Student: Which surface of the target does the binder cover?

Tutor: One face of a helix, a neighbouring acidic strand and nearby loops. The target is an Immunity protein 35 domain-containing protein from Leptospira weilii, possibly just one domain of it. All structures and outcomes here come from computation, so real binding may differ.

Student: The target sequence is: MDLIAATEVAKQFIARQNTHDLALNGIPLEHGHVFSFNYNSAKYLSTNKFSDMLVGHGPCLIDKSTEEVIEYGSAFSVEHAVQDYCLKMGYIKTNPT

The starting antibody Fv is: VH: EVQLQQSGADLVKPGASVKLSCTASGFTITDYFMHWVKQRPEQGLEWIGRINPITGSTKYDPKFQGKATITTDTSSNTAYLQLSSLTSEDTAVYYCASTPINLNDSMQYWGQGTSVTVSS VL: DIQMTQSPASLSASVGETVTITCRASGNIGVAVAWYQQKQGKSPQLLVYSASNLADGVPSRFSGSGSGTQYSLKINSLQPEDFGSYYCQHNKDGFMTFGGGTKLEIK

Folding the sequences together gives this model.
Amino acid sequence: MDLIAATEVAKQFIARQNTHDLALNGIPLEHGHVFSFNYNSAKYLSTNKFSDMLVGHGPCLIDKSTEEVIEYGSAFSVEHAVQDYCLKMGYIKTNPT
Amino acid sequence: EVQLQQSGADLVKPGASVKLSCTASGFTITDYFMHWVKQRPEQGLEWIGRINPITGSTKYDPKFQGKATITTDTSSNTAYLQLSSLTSEDTAVYYCASTPINLNDSMQYWGQGTSVTVSS
Amino acid sequence: DIQMTQSPASLSASVGETVTITCRASGNIGVAVAWYQQKQGKSPQLLVYSASNLADGVPSRFSGSGSGTQYSLKINSLQPEDFGSYYCQHNKDGFMTFGGGTKLEIK
């Protein structure tokens, strides 16, 4: 899966939410085995007004091999979400040093 | 009123090919992985493979590599299964099913099944 | 390459009994396990996803459990409509594997 495909998956995923006019916050970022993306209301991303910001969601990942979307909660940073998922999938090791 | 509507039963000769269709209504297939599942008479379920309609990428069970080809037409909201070089082992009911791209262990919707009979 | 071994292959039980069907994976599969019911002549229907979550409209007498390599579907107080076939299914790296199935028959 390349960046173009990841962007299309991310765009389609946020389009299905159908509760707000959502847009990607930048392009997806690559982290070895996964891409990450964030989104918000198109209004907030254009205005930067706090009153336009959607809250309560965290980073999303796309697995490059399976093309699955994985949603994380607002308590996760992108870095923590990538680490948590890649450990769970066995893409990286829990090993001691 | 979500539905996966499959094409009708086929009676085909050995060595031929068949192309089955599965049309979704009530949802857009680009929100889902589209799967095909085989069930021989009085036997269990066998996963054939799946497609991501967004990217066109496919995954197949090794048993069906070279036998099955999964495609989609997003403009008609339809998934297809083509089976080649048919033998009596291909006589079965074939189901389409869908999993959300963010809940990949949930074959949430199933078609009614298409019976394929391979007979000389 | 994950294999799913489902047991028993067949089961006879009376209305009102409690039954348990098990699936064992050949390796650790986390919680990516679903359970399906198939009545004779009909399509499979989702019962349980992510090992323990009931699908919409599924009666609370059904429950799923397990993690790692062993998973169970429990049916409390069997009803006449519960007779049929049951399948576990695992997703590993985008590849699906069904268990061999359990035929649940009325005693």

How are residues labelled?

Tutor: H: and L: mark the binder's heavy and light chains, each numbered sequentially, and target residues have no prefix. Each round is compared with the working design, the best so far.

Student: Tighter or looser binding after H:Phe33 to Asn?

Tutor: Much looser, by prediction. The ring rests against Glu67 and Glu68, and with Asn no reliable pose emerges. A small amide probably cannot cover that stretch of strand.

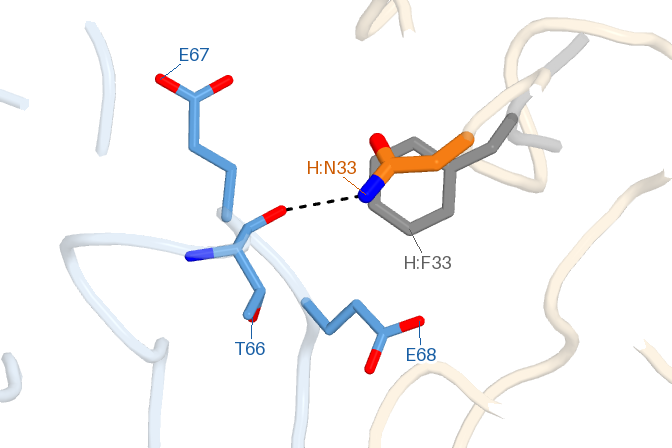
H:Phe33 to Asn near Glu67 and Glu68, with the old side chain gray, the new one orange and target residues blue. Dashes in these pictures mark polar contacts in a single prediction; the text goes by what most predictions agree on, which may be fewer bonds.

Student: Do H:Ile54 to Tyr and H:Ser57 to Tyr together strengthen binding?

Tutor: No, predicted binding gets far weaker. H:Ile54 sits against Glu8, Val9 and Gln12 on the helix, while H:Ser57 only grazes Glu67. The variant has no dependable placement, and either ring might crowd the interface.

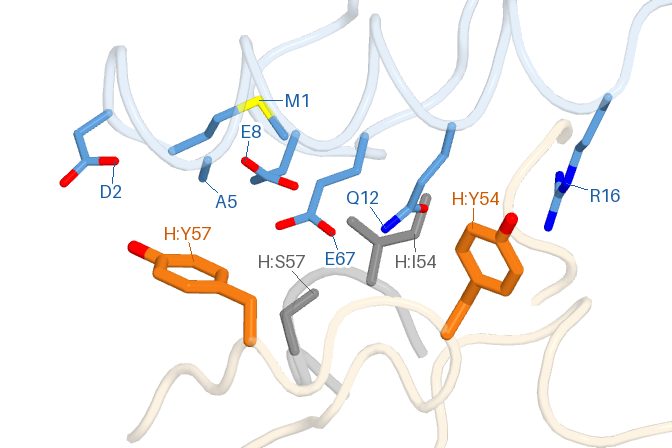
H:Ile54 to Tyr and H:Ser57 to Tyr near Glu8, Gln12 and Glu67.

Student: What's the likely effect of H:Ile54 to Glu?

Tutor: Likely a large loss, with no trustworthy pose. Putting a negative charge beside Glu8 and the nonpolar Val9 plausibly costs both repulsion and hydrophobic contact.

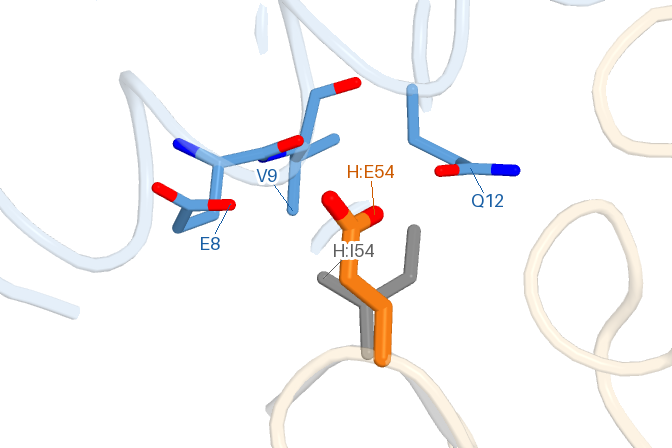
H:Ile54 to Glu, overlaid on the earlier pose, near Glu8, Val9 and Gln12.

Student: Tighter or looser after H:Asn52 to Arg with H:Ile54 to Ser?

Tutor: Far looser in the model, which cannot place the binder confidently. Arg may be too long to replace Asn's hydrogen bond to Glu67, and Ser offers the helix little surface. Either could be responsible.

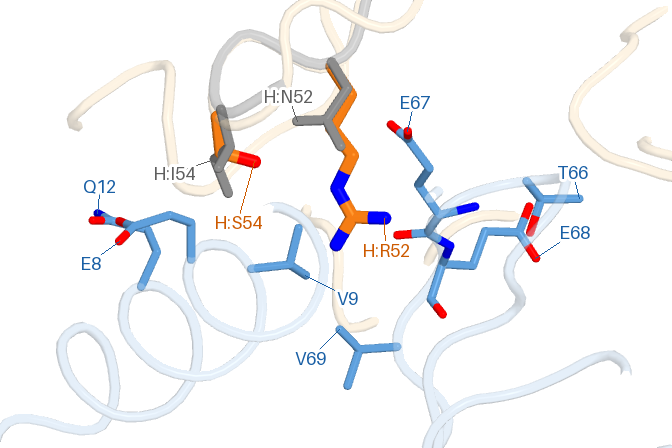
H:Asn52 to Arg and H:Ile54 to Ser, overlaid on the earlier pose, near Val9 and Glu67.

Student: Does H:Phe33 to Arg strengthen binding?

Tutor: No, it is expected to weaken sharply, and the pose becomes uncertain. Despite the opposite charges of Glu67 and Glu68, Arg fares like Asn, suggesting that the ring's packing is what matters.

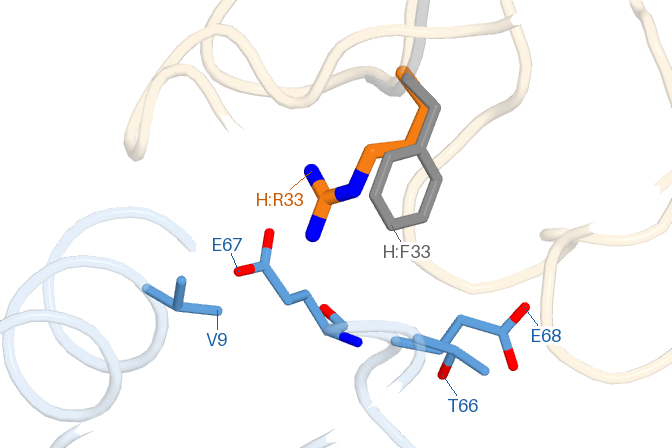
H:Phe33 to Arg, overlaid on the earlier pose, near Glu67 and Glu68.

Student: What's the likely effect of H:Asp31 to Asn?

Tutor: Likely a gain, so it joins the working design. Asn stays against Arg16 but gives up Asp's hydrogen bond to Gln12. These contacts don't explain the improvement.

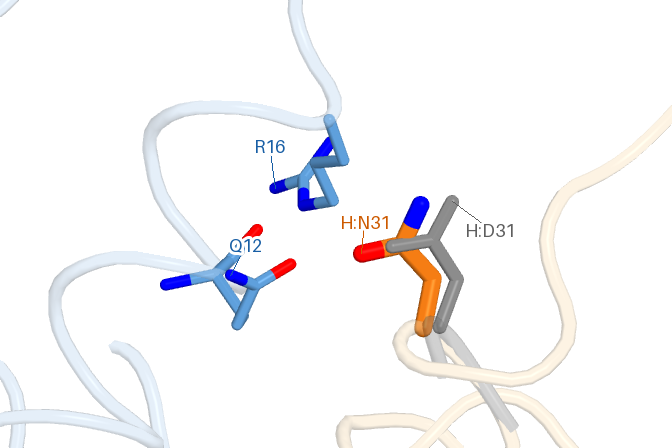
H:Asp31 to Asn near Gln12 and Arg16.

Student: Tighter or looser after L:Asp93 to Ile?

Tutor: The prediction is much looser. Both residues merely brush Thr66 and Met89, so the effect may be indirect. In the heavy chain's third binding loop, H:Leu103 gains contacts with the strand, but H:Asn102 loses its packing on Phe13 and Val69, and H:Asn104 its hydrogen bond to Glu68.

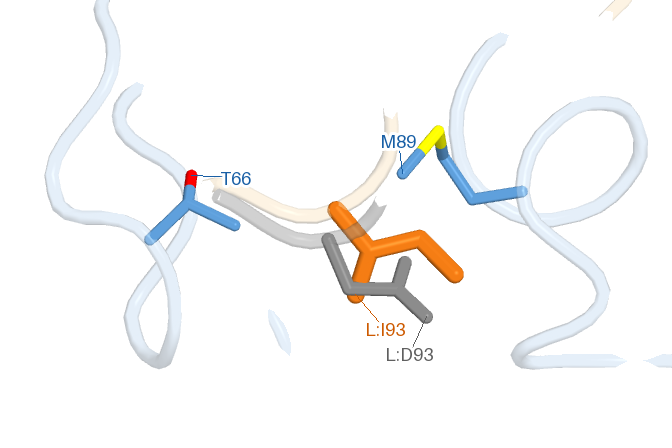
L:Asp93 to Ile near Thr66 and Met89.

Student: Does H:Ile54 to Phe with H:Asn102 to Thr strengthen binding?

Tutor: No, modelled binding falls steeply, and the binder shifts. H:Phe54 keeps only Gln12 of its helix contacts. H:Thr102 still meets Phe13 but loses Val69 and the hydrogen bond to Glu71. The two effects cannot be separated.

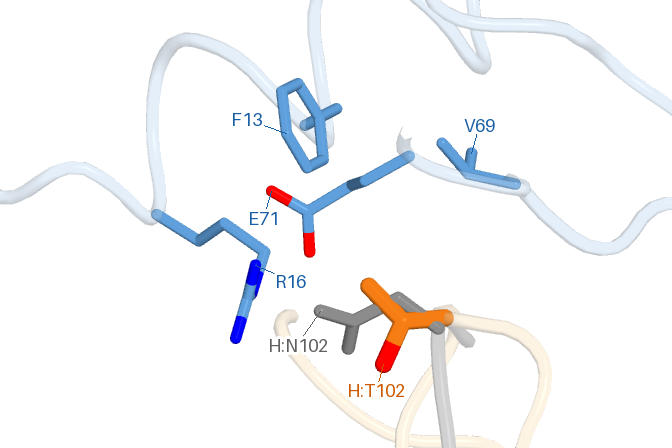
H:Asn102 to Thr near Phe13, Val69 and Glu71.

Student: What's the likely effect of H:Asn31 to Asp with H:Ile54 to Ala?

Tutor: Likely a heavy loss, without a credible pose. The starting design docks with Asp beside Arg16, so suspicion falls on Ala, probably too short to pack against Val9.

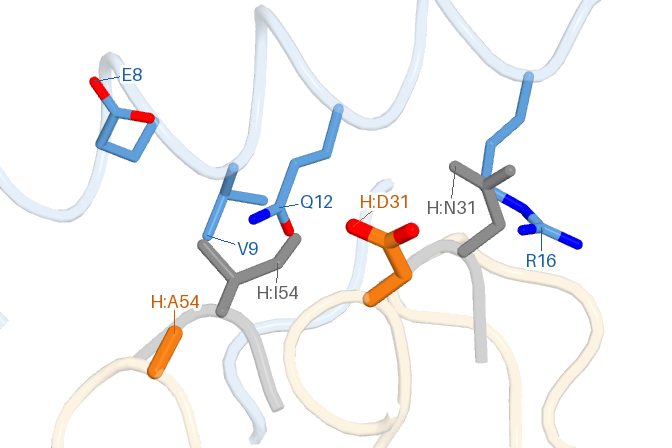
H:Asn31 to Asp and H:Ile54 to Ala near Val9, Gln12 and Arg16.

Student: Tighter or looser after H:Asn102 to Phe?

Tutor: Tighter, by prediction, and the change is kept. The hydrogen bond to Glu71 goes, but the ring adds Gln12 and Arg16 to the contacts with Phe13 and Val69. It appears to fill a largely nonpolar space between helix and strand. Nearby, H:Ile101 stops packing there, and H:Asn31 gains a hydrogen bond to Gln12.

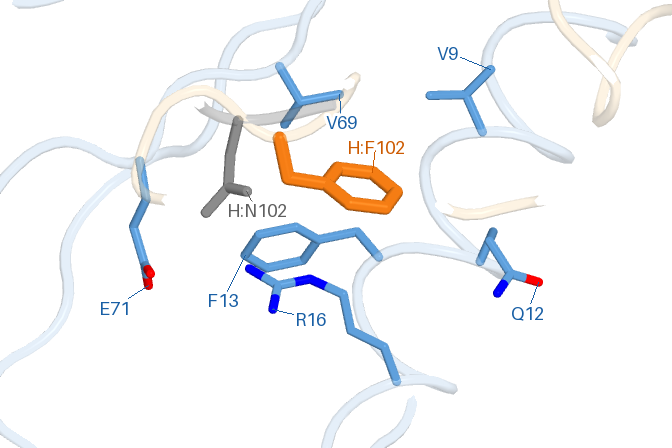
H:Asn102 to Phe among Gln12, Phe13, Arg16 and Val69.

Student: Does H:Thr30 to Ile with L:Asp93 to Tyr strengthen binding?

Tutor: Yes, predicted binding strengthens, and both carry forward. H:Ile30 still leans on Gln12, without Thr's hydrogen bond. L:Tyr93 lies against Ser65 and Tyr91, which Asp hardly reaches. H:Arg50 also gains a salt bridge to Glu67, and L:Val31 a backbone hydrogen bond to Lys88. The ring's reach may help, but neither change can take the credit alone.

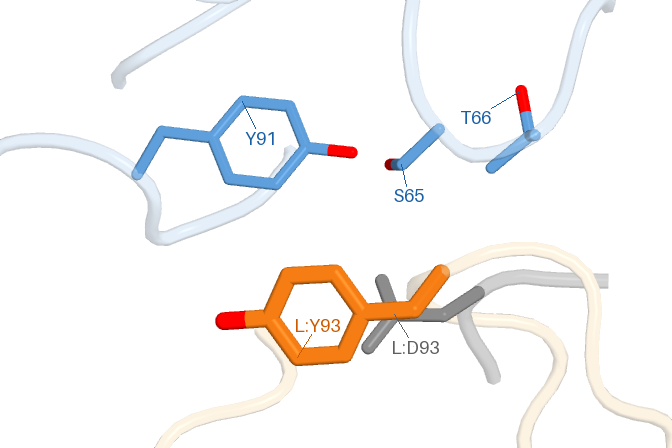
L:Asp93 to Tyr near Ser65, Thr66 and Tyr91.

Student: What's the likely effect of H:Phe102 to His?

Tutor: Likely a large loss, with no convincing pose. A smaller, more polar ring presumably suits Phe13 and Val69 poorly.

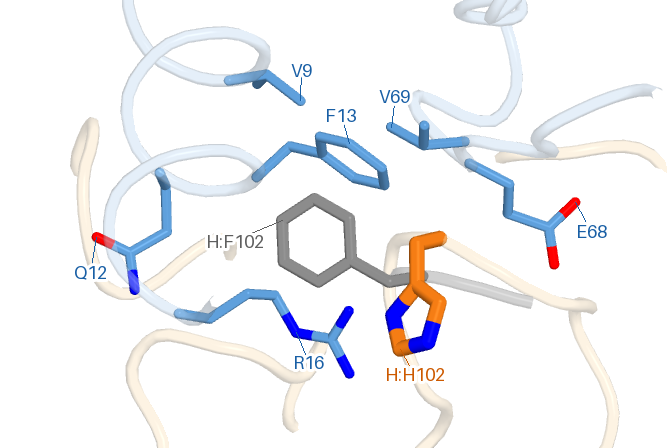
H:Phe102 to His, overlaid on the earlier pose, near Phe13, Arg16 and Val69.

Student: Tighter or looser after H:Phe102 to Leu?

Tutor: Much looser in the model. Leu retains Phe13, Arg16 and Val69 but misses Gln12, and H:Asp105 loses its salt bridge to Arg16. Being nonpolar seems insufficient without Phe's size and flat shape.

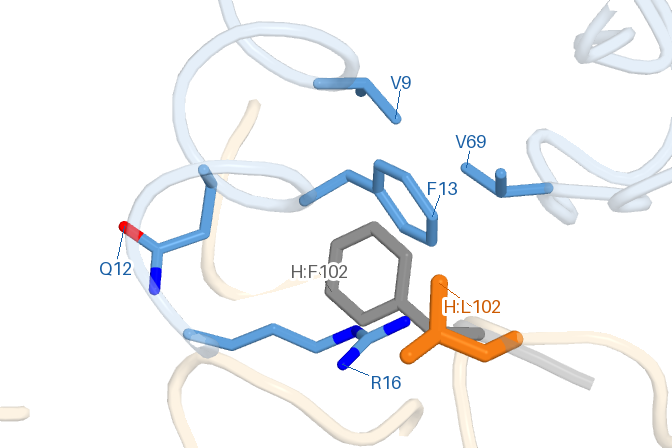
H:Phe102 to Leu near Gln12, Phe13, Arg16 and Val69.

Student: Does H:Ile101 to Val with L:Asn28 to Lys strengthen binding?

Tutor: No, it is expected to be far weaker. H:Val101 preserves the backbone hydrogen bond to Val69. L:Lys28 loses Asn's faint contact with Gly90, and L:Lys92 lets go of Gly90 and Tyr91. That loosened light-chain edge may matter, though neither change is isolated.

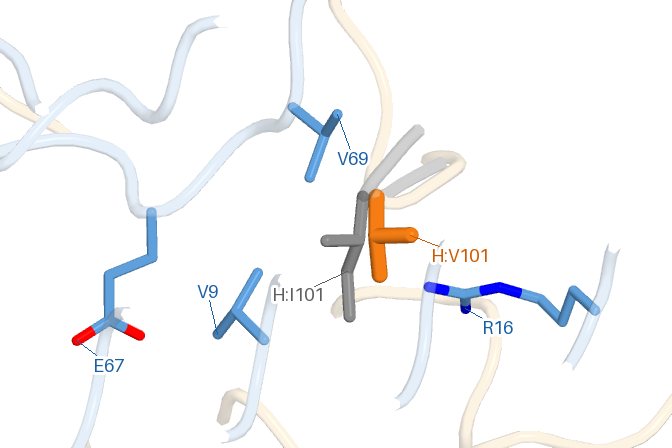
H:Ile101 to Val near Val9 and Val69.

Student: What's the likely effect of H:Ile54 to Gln with H:Asn104 to Gly?

Tutor: Likely a severe loss, with the placement unresolved. Gln brings a polar group to the patch around Val9, while Gly removes the side chain that packs against Glu71 and bonds to its backbone. Both could contribute.

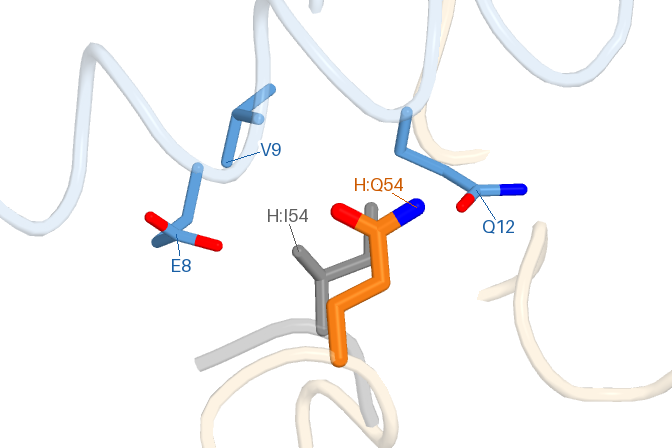
H:Ile54 to Gln, overlaid on the earlier pose, near Glu8, Val9 and Gln12.

Student: Tighter or looser after H:Arg50 to Lys with L:Val31 to Ile?

Tutor: Neither, really, by prediction, so the working design stands. H:Lys50 trades the Glu67 salt bridge for a hydrogen bond to Thr66's backbone. L:Ile31 keeps Val's packing and backbone bond with Lys88. These conservative swaps seem tolerated together.

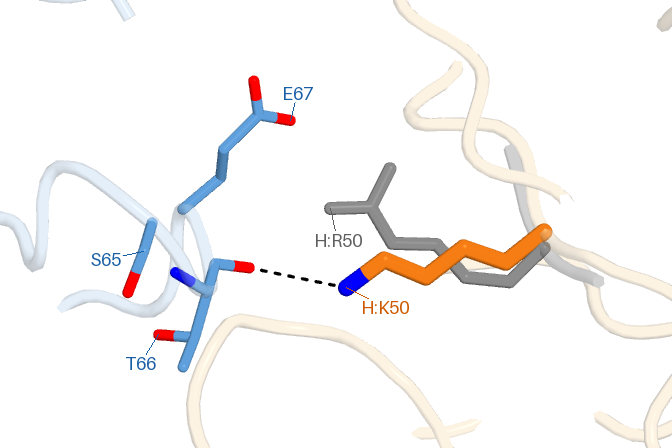
H:Arg50 to Lys near Ser65, Thr66 and Glu67.

Student: Does H:Asn31 to Asp, on its own, strengthen binding?

Tutor: No, predicted binding stays about the same, and Asn remains. Asp keeps the Gln12 hydrogen bond and adds packing and a salt bridge with Arg16, to no clear benefit. Asn's earlier advantage apparently depends on the surrounding residues.

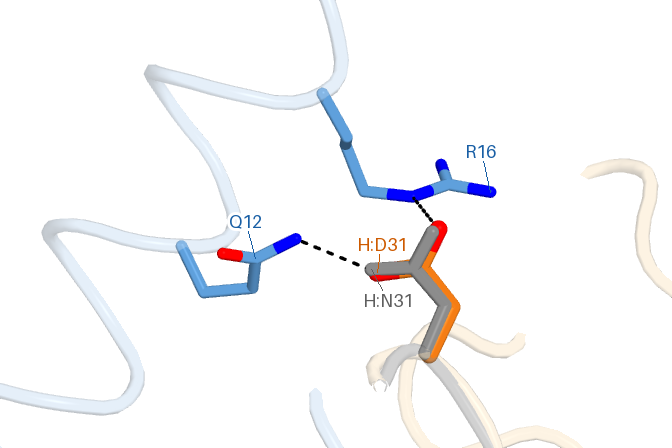
H:Asn31 to Asp beside Gln12 and Arg16.

Student: Which design comes out best overall?

Tutor: The one combining H:Thr30 to Ile, H:Asp31 to Asn, H:Asn102 to Phe and L:Asp93 to Tyr. It is predicted to bind far better than the start, with a confidently modelled interface.

Its sequence is: VH: EVQLQQSGADLVKPGASVKLSCTASGFTIINYFMHWVKQRPEQGLEWIGRINPITGSTKYDPKFQGKATITTDTSSNTAYLQLSSLTSEDTAVYYCASTPIFLNDSMQYWGQGTSVTVSS VL: DIQMTQSPASLSASVGETVTITCRASGNIGVAVAWYQQKQGKSPQLLVYSASNLADGVPSRFSGSGSGTQYSLKINSLQPEDFGSYYCQHNKYGFMTFGGGTKLEIK

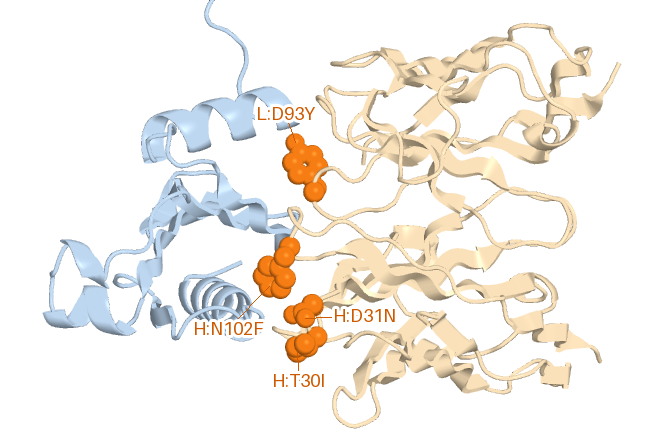
The final complex, with the target pale blue, the binder pale orange and side chains that differ from the start as orange spheres.

Student: So what does this target want from a binder?

Tutor: The predictions favor well-fitted nonpolar side chains at three places: H:Phe102 between Phe13 and Val69, H:Ile54 against the helix at Val9, and H:Phe33 over Glu67 and Glu68. Around them, H:Asn52 and H:Ser57 hydrogen-bond to Glu67, while H:Ile101 and H:Leu103 pair with Val69's backbone. L:Tyr93 near Tyr91 and H:Ile30 near Gln12 are favored as a pair. There is some latitude for Asn or Asp at H:31, and for Arg or Lys at H:50.

Avoid Asn or Arg at H:33, His or Leu at H:102, and Ile at L:93. Keep H:Ile54, since every variant replacing it fares much worse, although only Glu appears as a lone change. Even beside this acidic strand, the predictions favor a close fit over simply adding opposite charge.